The target is the bacterial ATP-dependent Clp protease adapter protein ClpS: MDRKKTPYMAKPLADDETREKDRLAPLYWVVMHNDPVTTMDFVVNIIMKVFSIDYNDAVDIMYNIHNDGLEYITLMPLERAEMKVEQVHLAARRLNYPLTCTIEPEQA

The starting binder is a nanobody, numbered sequentially along its chain: QLQLVESGGGLVQAGGSLRLSCTASGSPRIMGWFRQGPGKEREFVAVIIRSDGDKYYVDSVKGRFTISRDNAKNTLYLQMNSLKSEDTAVYYCAARSRTSLRERYWGKGTRVTVSS

The two are predicted to dock like this:
């Protein structure tokens, strides 16, 4: 029946967007948090690899995380943010690092 | 302060095309377009992320509008094809700077009117 991979049917009616048009097509921040265990080199490398951010920006972001406790990495749609955060967490946990990202809606 | 200057708005017939430009005084990490139609709230149109070139659009413009940027000129573009009357709006350039990513800066807007 409904085309499992057809262009329109599998899309949730929750994305029907009557409600989301009221809030605009939302993007989400990925936010990375400081911790006392994860190394600075790992943080720089993960920012570059997962988010495609160049070295100089990744180093600046890493220092902001270290100094300010967190930093906003970039914007993307929610499902993509969830995937990227999972990628970070899986890579970190493989090395027993507690590095954590969170997701929050873009404001203003 | 990051400065944004739009141009390219005008009057165009339905089905026509128009290209908007926005020049930034720096090199923002995120740039995009918003629009505000008559009697409506400002709505997201499109965004481009400098780091990977990723582009995101509101559903109503997908396939018709293309966002792009020229990093050497710090210039953002919006190519608008197959224009419809509902695309009539003031179009605003928006950006987030490299060093104040949470702060969004706005241009003054450029008017686009689509006549039938």
């Amino acid at each position: 029946m409904d085309r499992k991979k057809t262009p329109y049917m599998a899309k949730p009616l929750a994305d029907d967007e009557t409600r989301e048009k009221d809030r605009l097509a939302p993007l989400y921040w990925v936010v990375m948090h400081n911790d006392p265990v994860t190394t600075m080199d790992f943080v720089v490398n993960i920012i570059m690899k997962v988010f495609s951010i160049d070295y100089n920006d990744a180093v600046d972001i890493m220092y902001n995380i270290h100094n300010d406790g967190l930093e906003y990495i970039t914007l993307m749609p929610l499902e993509r943010a969830e995937m990227k955060v999972e990628q970070v967490h899986l890579a970190a946990r493989r090395l027993n690092y507690p590095l954590t990202c969170t997701i929050e809606p873009e404001q203003a | 302060q990051l400065q944004l200057v739009e141009s390219g708005g005008g009057l165009v017939q339905a089905g026509g095309s128009l290209r908007l430009s926005c020049t930034a005084s720096g090199s923002p990490r995120i740039m995009g377009w918003f629009r505000q139609g008559p009697g409506k709230e400002r709505e997201f149109v499109a965004v481009i992320i400098r780091s990977d070139g990723d582009k995101y659009y509101v559903d109503s413009v997908k396939g018709r509008f293309t966002i792009s940027r020229d990093n050497a000129k710090n210039t953002l573009y919006l190519q608008m094809n197959s224009l419809k009357s509902e695309d009539t709006a003031v179009y605003y350039c928006a950006a987030r700077s490299r060093t104040s990513l949470r702060e969004r800066y706005w241009g003054k807007g450029t008017r686009v009117t689509v006549s039938s």

All structures and binding outcomes described here are computed predictions, and none has been measured.

The first candidate changes the binder's R to K at position 29, R to W at position 50 and R to K at position 98. R29 hydrogen-bonds to the backbone of target I73, R50 forms a salt bridge with target D57, and R98 with both D57 and D60. Predicted binding is far weaker than for the starting design. Both lysines pair with D57, but the links to I73 and D60 disappear and W50 finds no steady partner. This acidic helix may prefer the reach and multiple hydrogen bonds of arginine.

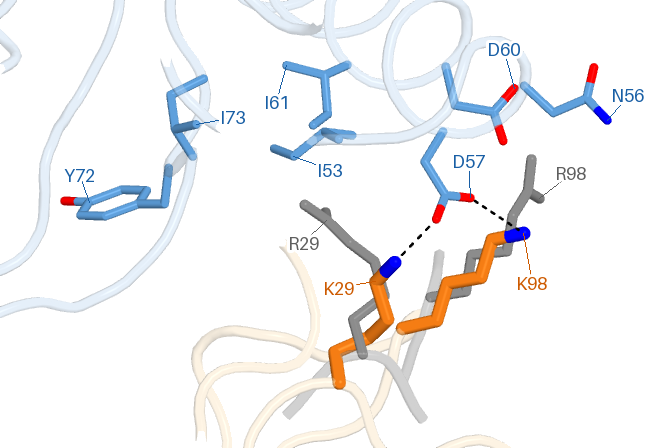
R to K at positions 29 and 98 beside target D57, D60 and I73, with old side chains gray, new ones orange and target residues blue. Dashes in these pictures mark polar contacts in a single prediction; the discussion ignores those that don't recur across predictions.

The next candidate combines S to D at position 51, Y to F at position 56 and R to K at position 96. S51 rests against target I53; Y56 lies on target L27, M76 and P77 and hydrogen-bonds to R80; R96 contacts target W29 and pairs with E106. The combination ranks far worse. Most contacts survive, but D51 brings a negative charge near target D57, and F56 lacks the hydroxyl to bond with R80. Either could contribute.

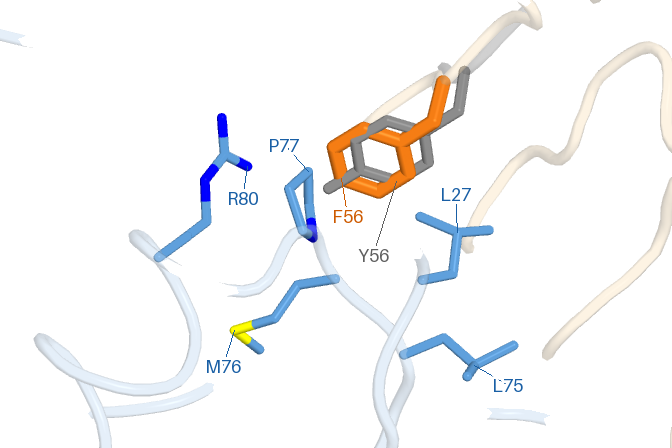
Y to F at position 56, with target L27, M76, P77 and R80.

Changing D to I at position 52 replaces a residue that only grazes target F51, S52 and R80. This candidate comes out behind in the prediction. The isoleucine settles against target S52, a polar partner that probably offers little reward for a hydrophobic side chain.

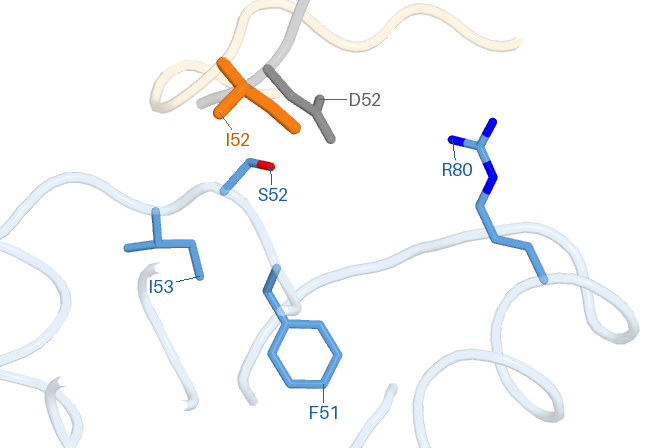
D to I at position 52, with target F51, S52 and R80.

Aromatic residues enter together as R to F at position 29, R to Y at position 96 and R to W at position 102. On the target, these arginines touch the I73 backbone, W29 and E106, and Y72, respectively. The set is expected to reduce affinity. F29 meets target I53, Y96 keeps both partners, and W102 lies against target M1 and Y72. The binder shifts, however, and its R98 loses both salt bridges, which may outweigh the new packing.

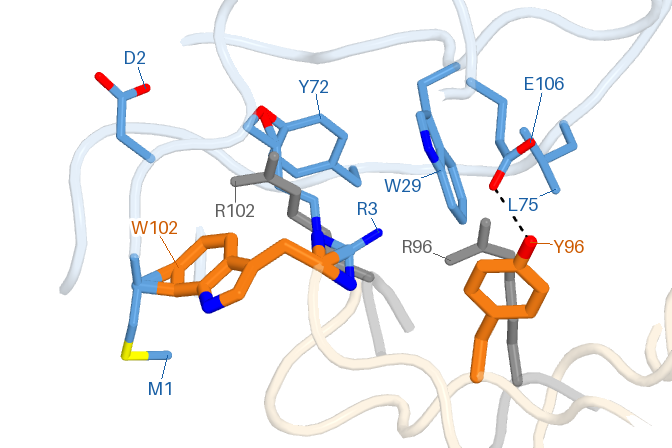
R to Y at position 96 and R to W at position 102, with target M1, W29, Y72 and E106.

Another candidate carries R to H at position 50, R to K at position 98 and R to W at position 104. R50 and R98 engage the target's acidic helix, while R104 pairs with target E106. It falls far behind in the prediction. In a shifted pose, W104 contacts target L75 and hydrogen-bonds to E106, but neither H50 nor K98 keeps a salt bridge. A loosened hold on target D57 and D60 is again a plausible cause.

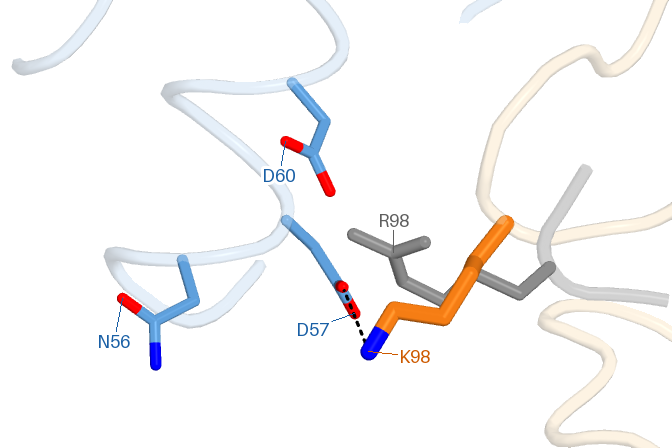
R to K at position 98, with target D57 and D60.

The change of L to W at position 101 enlarges a side chain that sits against target W29 and Y72. Predicted binding is weaker. The tryptophan keeps Y72 and hydrogen-bonds to target E71 but leaves W29, suggesting that leucine fits this aromatic surface better.

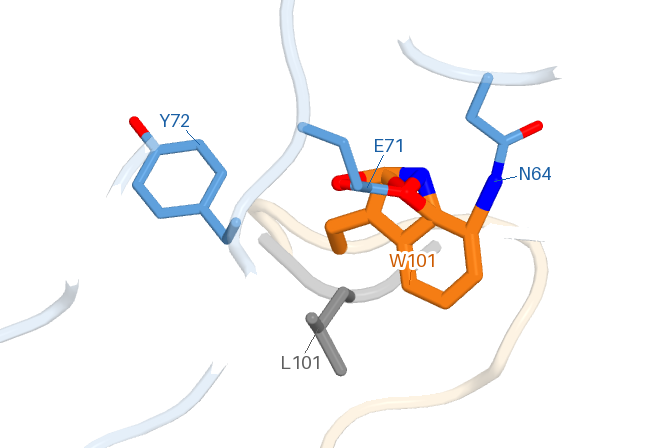
L to W at position 101 near target E71 and Y72, with the old binder laid onto the new pose.

Binder I30 touches target L75, and the next change is I to W at position 30. The result ranks far worse. The new ring spreads over target W29, T74 and L75, while the binder moves and its R96 loses packing against target E106. The added bulk may be accommodated only by disturbing the rest of the interface.

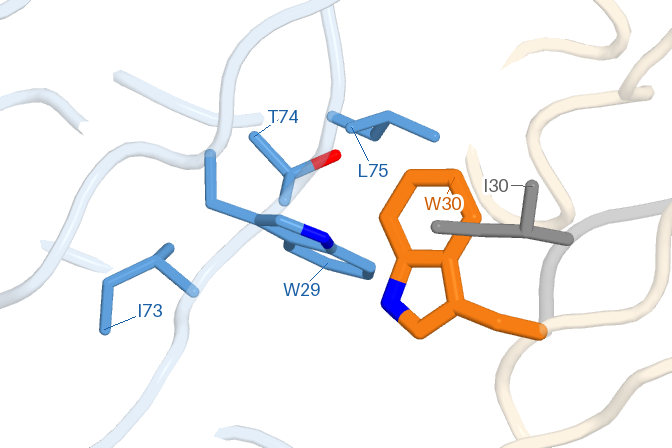
I to W at position 30, with target W29, T74 and L75.

Changing Y to R at position 56 replaces the ring that covers target L27, M76 and P77 and bonds to R80. This is expected to hurt greatly. No reliable pose emerges, so new contacts cannot be read, but a positive charge plausibly suits neither the nonpolar patch nor the neighboring arginine.

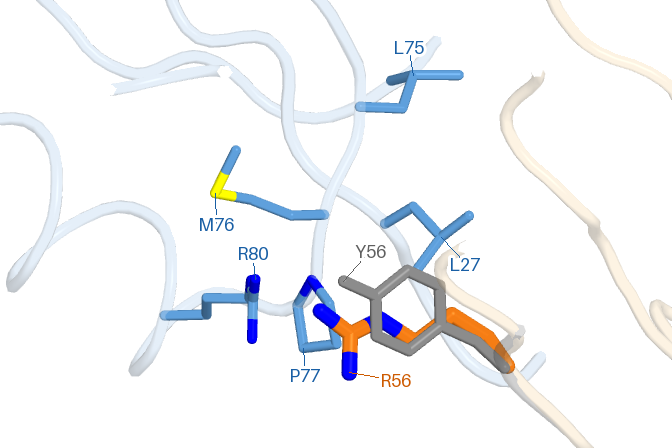
Y to R at position 56, laid onto the earlier pose beside target L27, M76, P77 and R80.

The following candidate joins D to N at position 52, D to S at position 54 and R to T at position 102. D52 only brushes the target, D54 forms a salt bridge with target R80, and R102 leans on target Y72. It ranks worse. T102 touches target K4 and Y72, but the R80 bridge is gone and, as the pose shifts, so is that between binder R98 and target D57. These lost charge pairs are a likely cost.

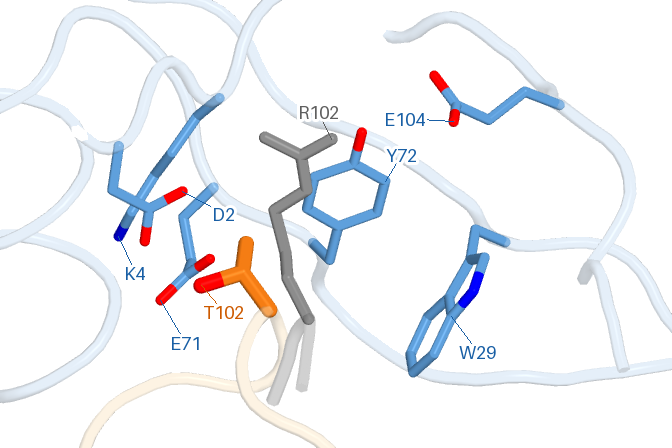
R to T at position 102, with target K4 and Y72.

With the starting design still the current lead, R to G at position 96 removes the side chain that contacts target W29 and pairs with E106. Predicted binding is stronger, and the change is carried forward. Glycine makes no lasting contact, but the binder resettles: its R29 gains packing against target D57 and I61 and a hydrogen bond to the Y72 backbone, while its I30 leaves target L75 and its V47 leaves target L27. The benefit seems to come from this repositioning.

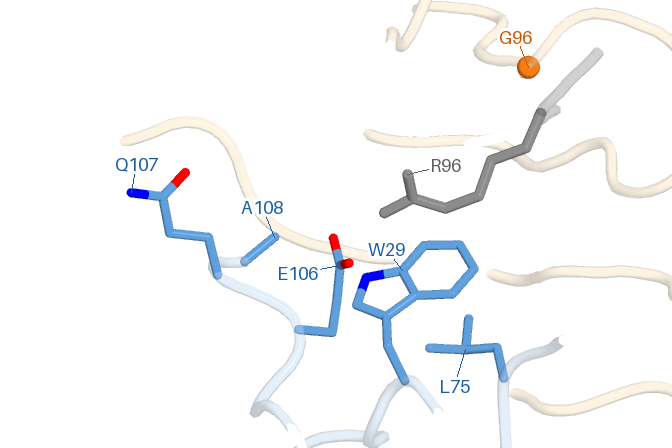
R to G at position 96, with target W29, L75 and E106.

On this new background, K to T at position 55 alters a residue with no stable target contact. The candidate comes out behind in the prediction. Threonine makes no contact either, yet binder L101 and R102 lose interactions with target E71. The local contacts do not explain why.

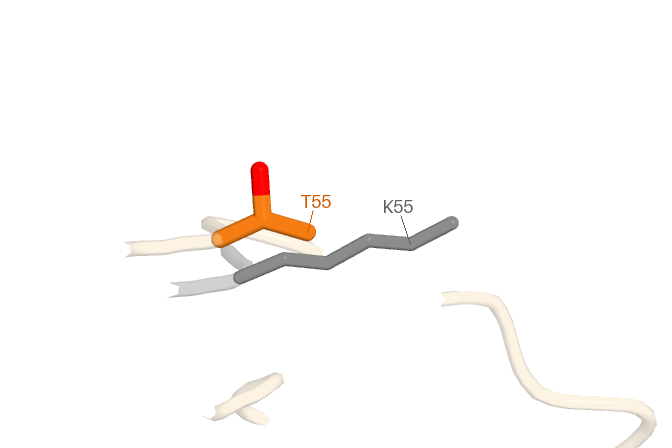
K to T at position 55, with no target residue close enough to be drawn.

The change of T to L at position 99 affects a residue that rests on target D60 and bonds through its backbone to target N64. It ranks far worse than the current lead. The binder can no longer be placed with confidence, leaving no contacts from which to infer a cause.

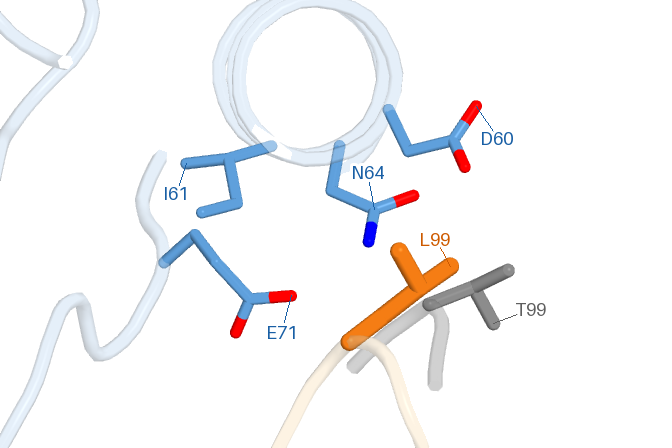
T to L at position 99, with target D60 and N64.

Next come I to F at position 30, R to E at position 50 and R to T at position 98. In the current lead, I30 touches target W29 and T74, and the arginines pair with the acidic helix. Predicted binding is much weaker, and the pose is uncertain. Removing both positive charges and setting a carboxylate near target D57 probably turns attraction into repulsion, although the larger residue at position 30 may also contribute.

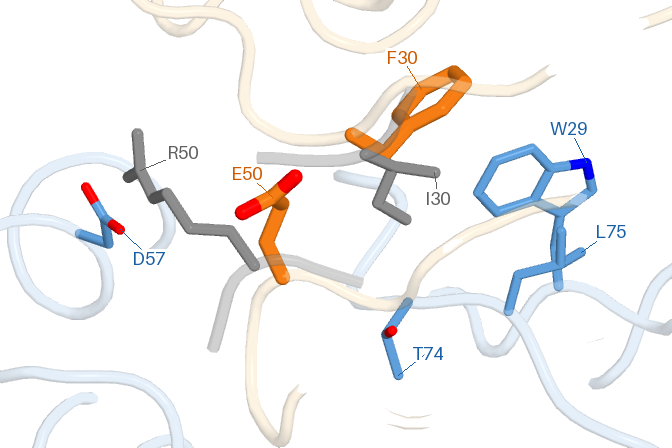
I to F at position 30 and R to E at position 50, laid onto the earlier pose beside target W29, D57 and T74.

A further candidate has Y to Q at position 56, S to N at position 100 and R to F at position 104. Y56 covers the patch around target M76, S100 hydrogen-bonds to target E71, and R104 pairs with target E106. Together the changes are expected to reduce affinity sharply. There is no dependable pose to inspect, but losing the ring at position 56 and the charge at position 104 could each matter.

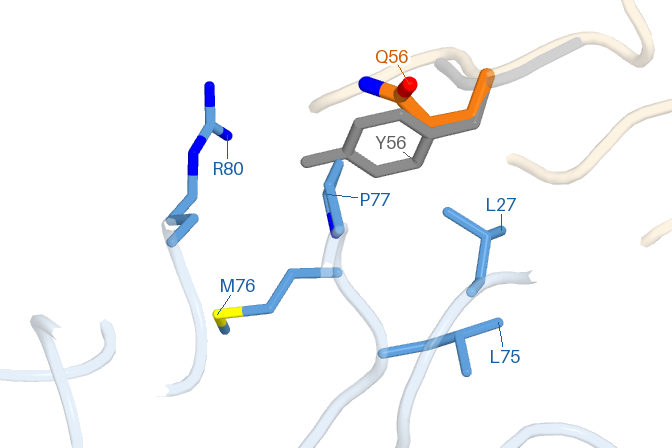
Y to Q at position 56, laid onto the earlier pose beside target L27, M76, P77 and R80.

Another combination is P to A at position 28, G to Y at position 96 and T to L at position 99. Neither P28 nor G96 has a steady partner, whereas T99 contacts target D60 and N64. This candidate comes out ahead in the prediction and becomes the current lead. Y96 lies against target W29 and hydrogen-bonds to E106, L99 keeps the backbone bond to target N64, and A28 has no regular contact. Binder F44 and V47 also pick up target P26 and L27, respectively.

Tyrosine plausibly suits a site offering both a ring and a carboxylate. Yet it made the same contacts in an earlier candidate that ranked worse, and L99 alone ranked far worse, so context appears to matter and no single change can take the credit.

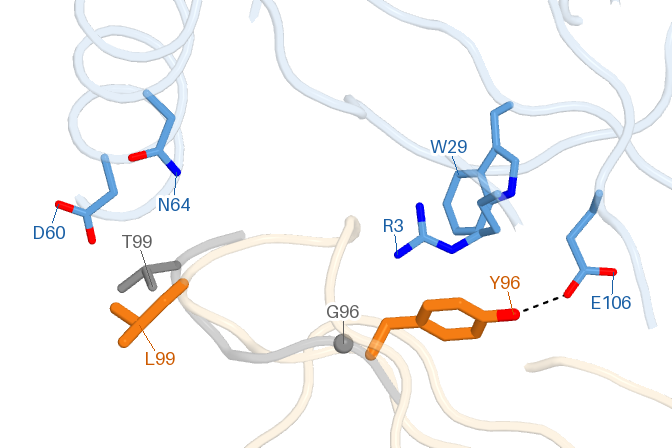
G to Y at position 96 and T to L at position 99, with target W29, D60, N64 and E106.

Changing E to K at position 103 reverses the charge of a residue without a consistent target contact. The change is expected to enhance affinity and is kept. Lysine has no steady partner either, though binder R102 gains packing against target E71 and binder R29 loses its bond to the target I73 backbone. A more positive loop may suit the acidic surface, but direct contacts do not establish this.

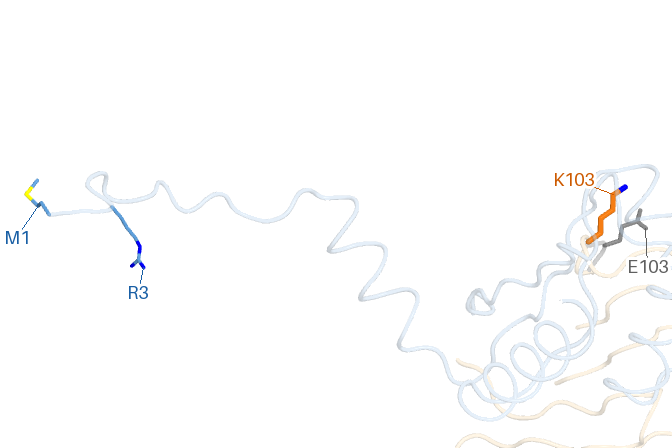
E to K at position 103, with target M1 and R3.

The best design overall carries A28, Y96, L99 and K103, and it ranks far better than the start, with a confidently predicted interface. Its sequence is: QLQLVESGGGLVQAGGSLRLSCTASGSARIMGWFRQGPGKEREFVAVIIRSDGDKYYVDSVKGRFTISRDNAKNTLYLQMNSLKSEDTAVYYCAAYSRLSLRKRYWGKGTRVTVSS

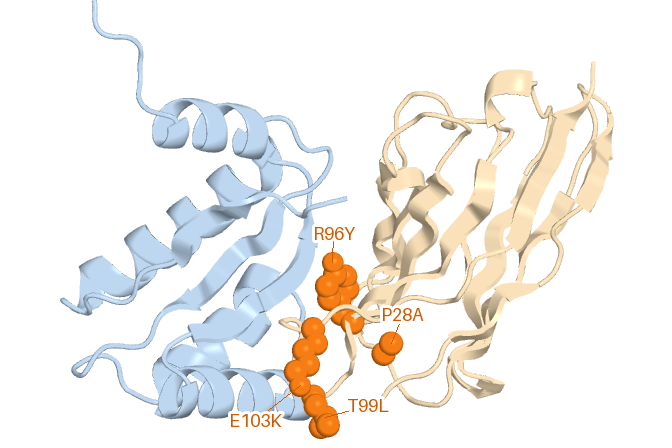
The whole final complex, with the target pale blue, the binder pale orange and side chains that differ from the start as orange spheres.

Against ClpS, the predictions favor a binder that meets the acidic residues with arginines: R29, R50 and R98 at target D57, with R98 also reaching D60; R102 at target D68 and E71; and R104 at target E106. Binder D54 supplies the opposite charge for target R80. These residues were replaced only in combinations, so their individual weights remain uncertain.

The predictions also favor tyrosine where packing and hydrogen bonding can be combined, at binder position 56 against target L27, M76, P77 and R80 and, alongside A28 and L99, at position 96 against target W29 and E106. They prefer medium-sized aliphatic side chains at binder positions 30 and 101, and lysine at positions 55 and 103 despite its lack of steady contact. They disfavor tryptophan at positions 30 and 101, isoleucine at position 52, arginine at position 56, and combinations that strip arginines from the acidic helix or put negative charge beside target D57.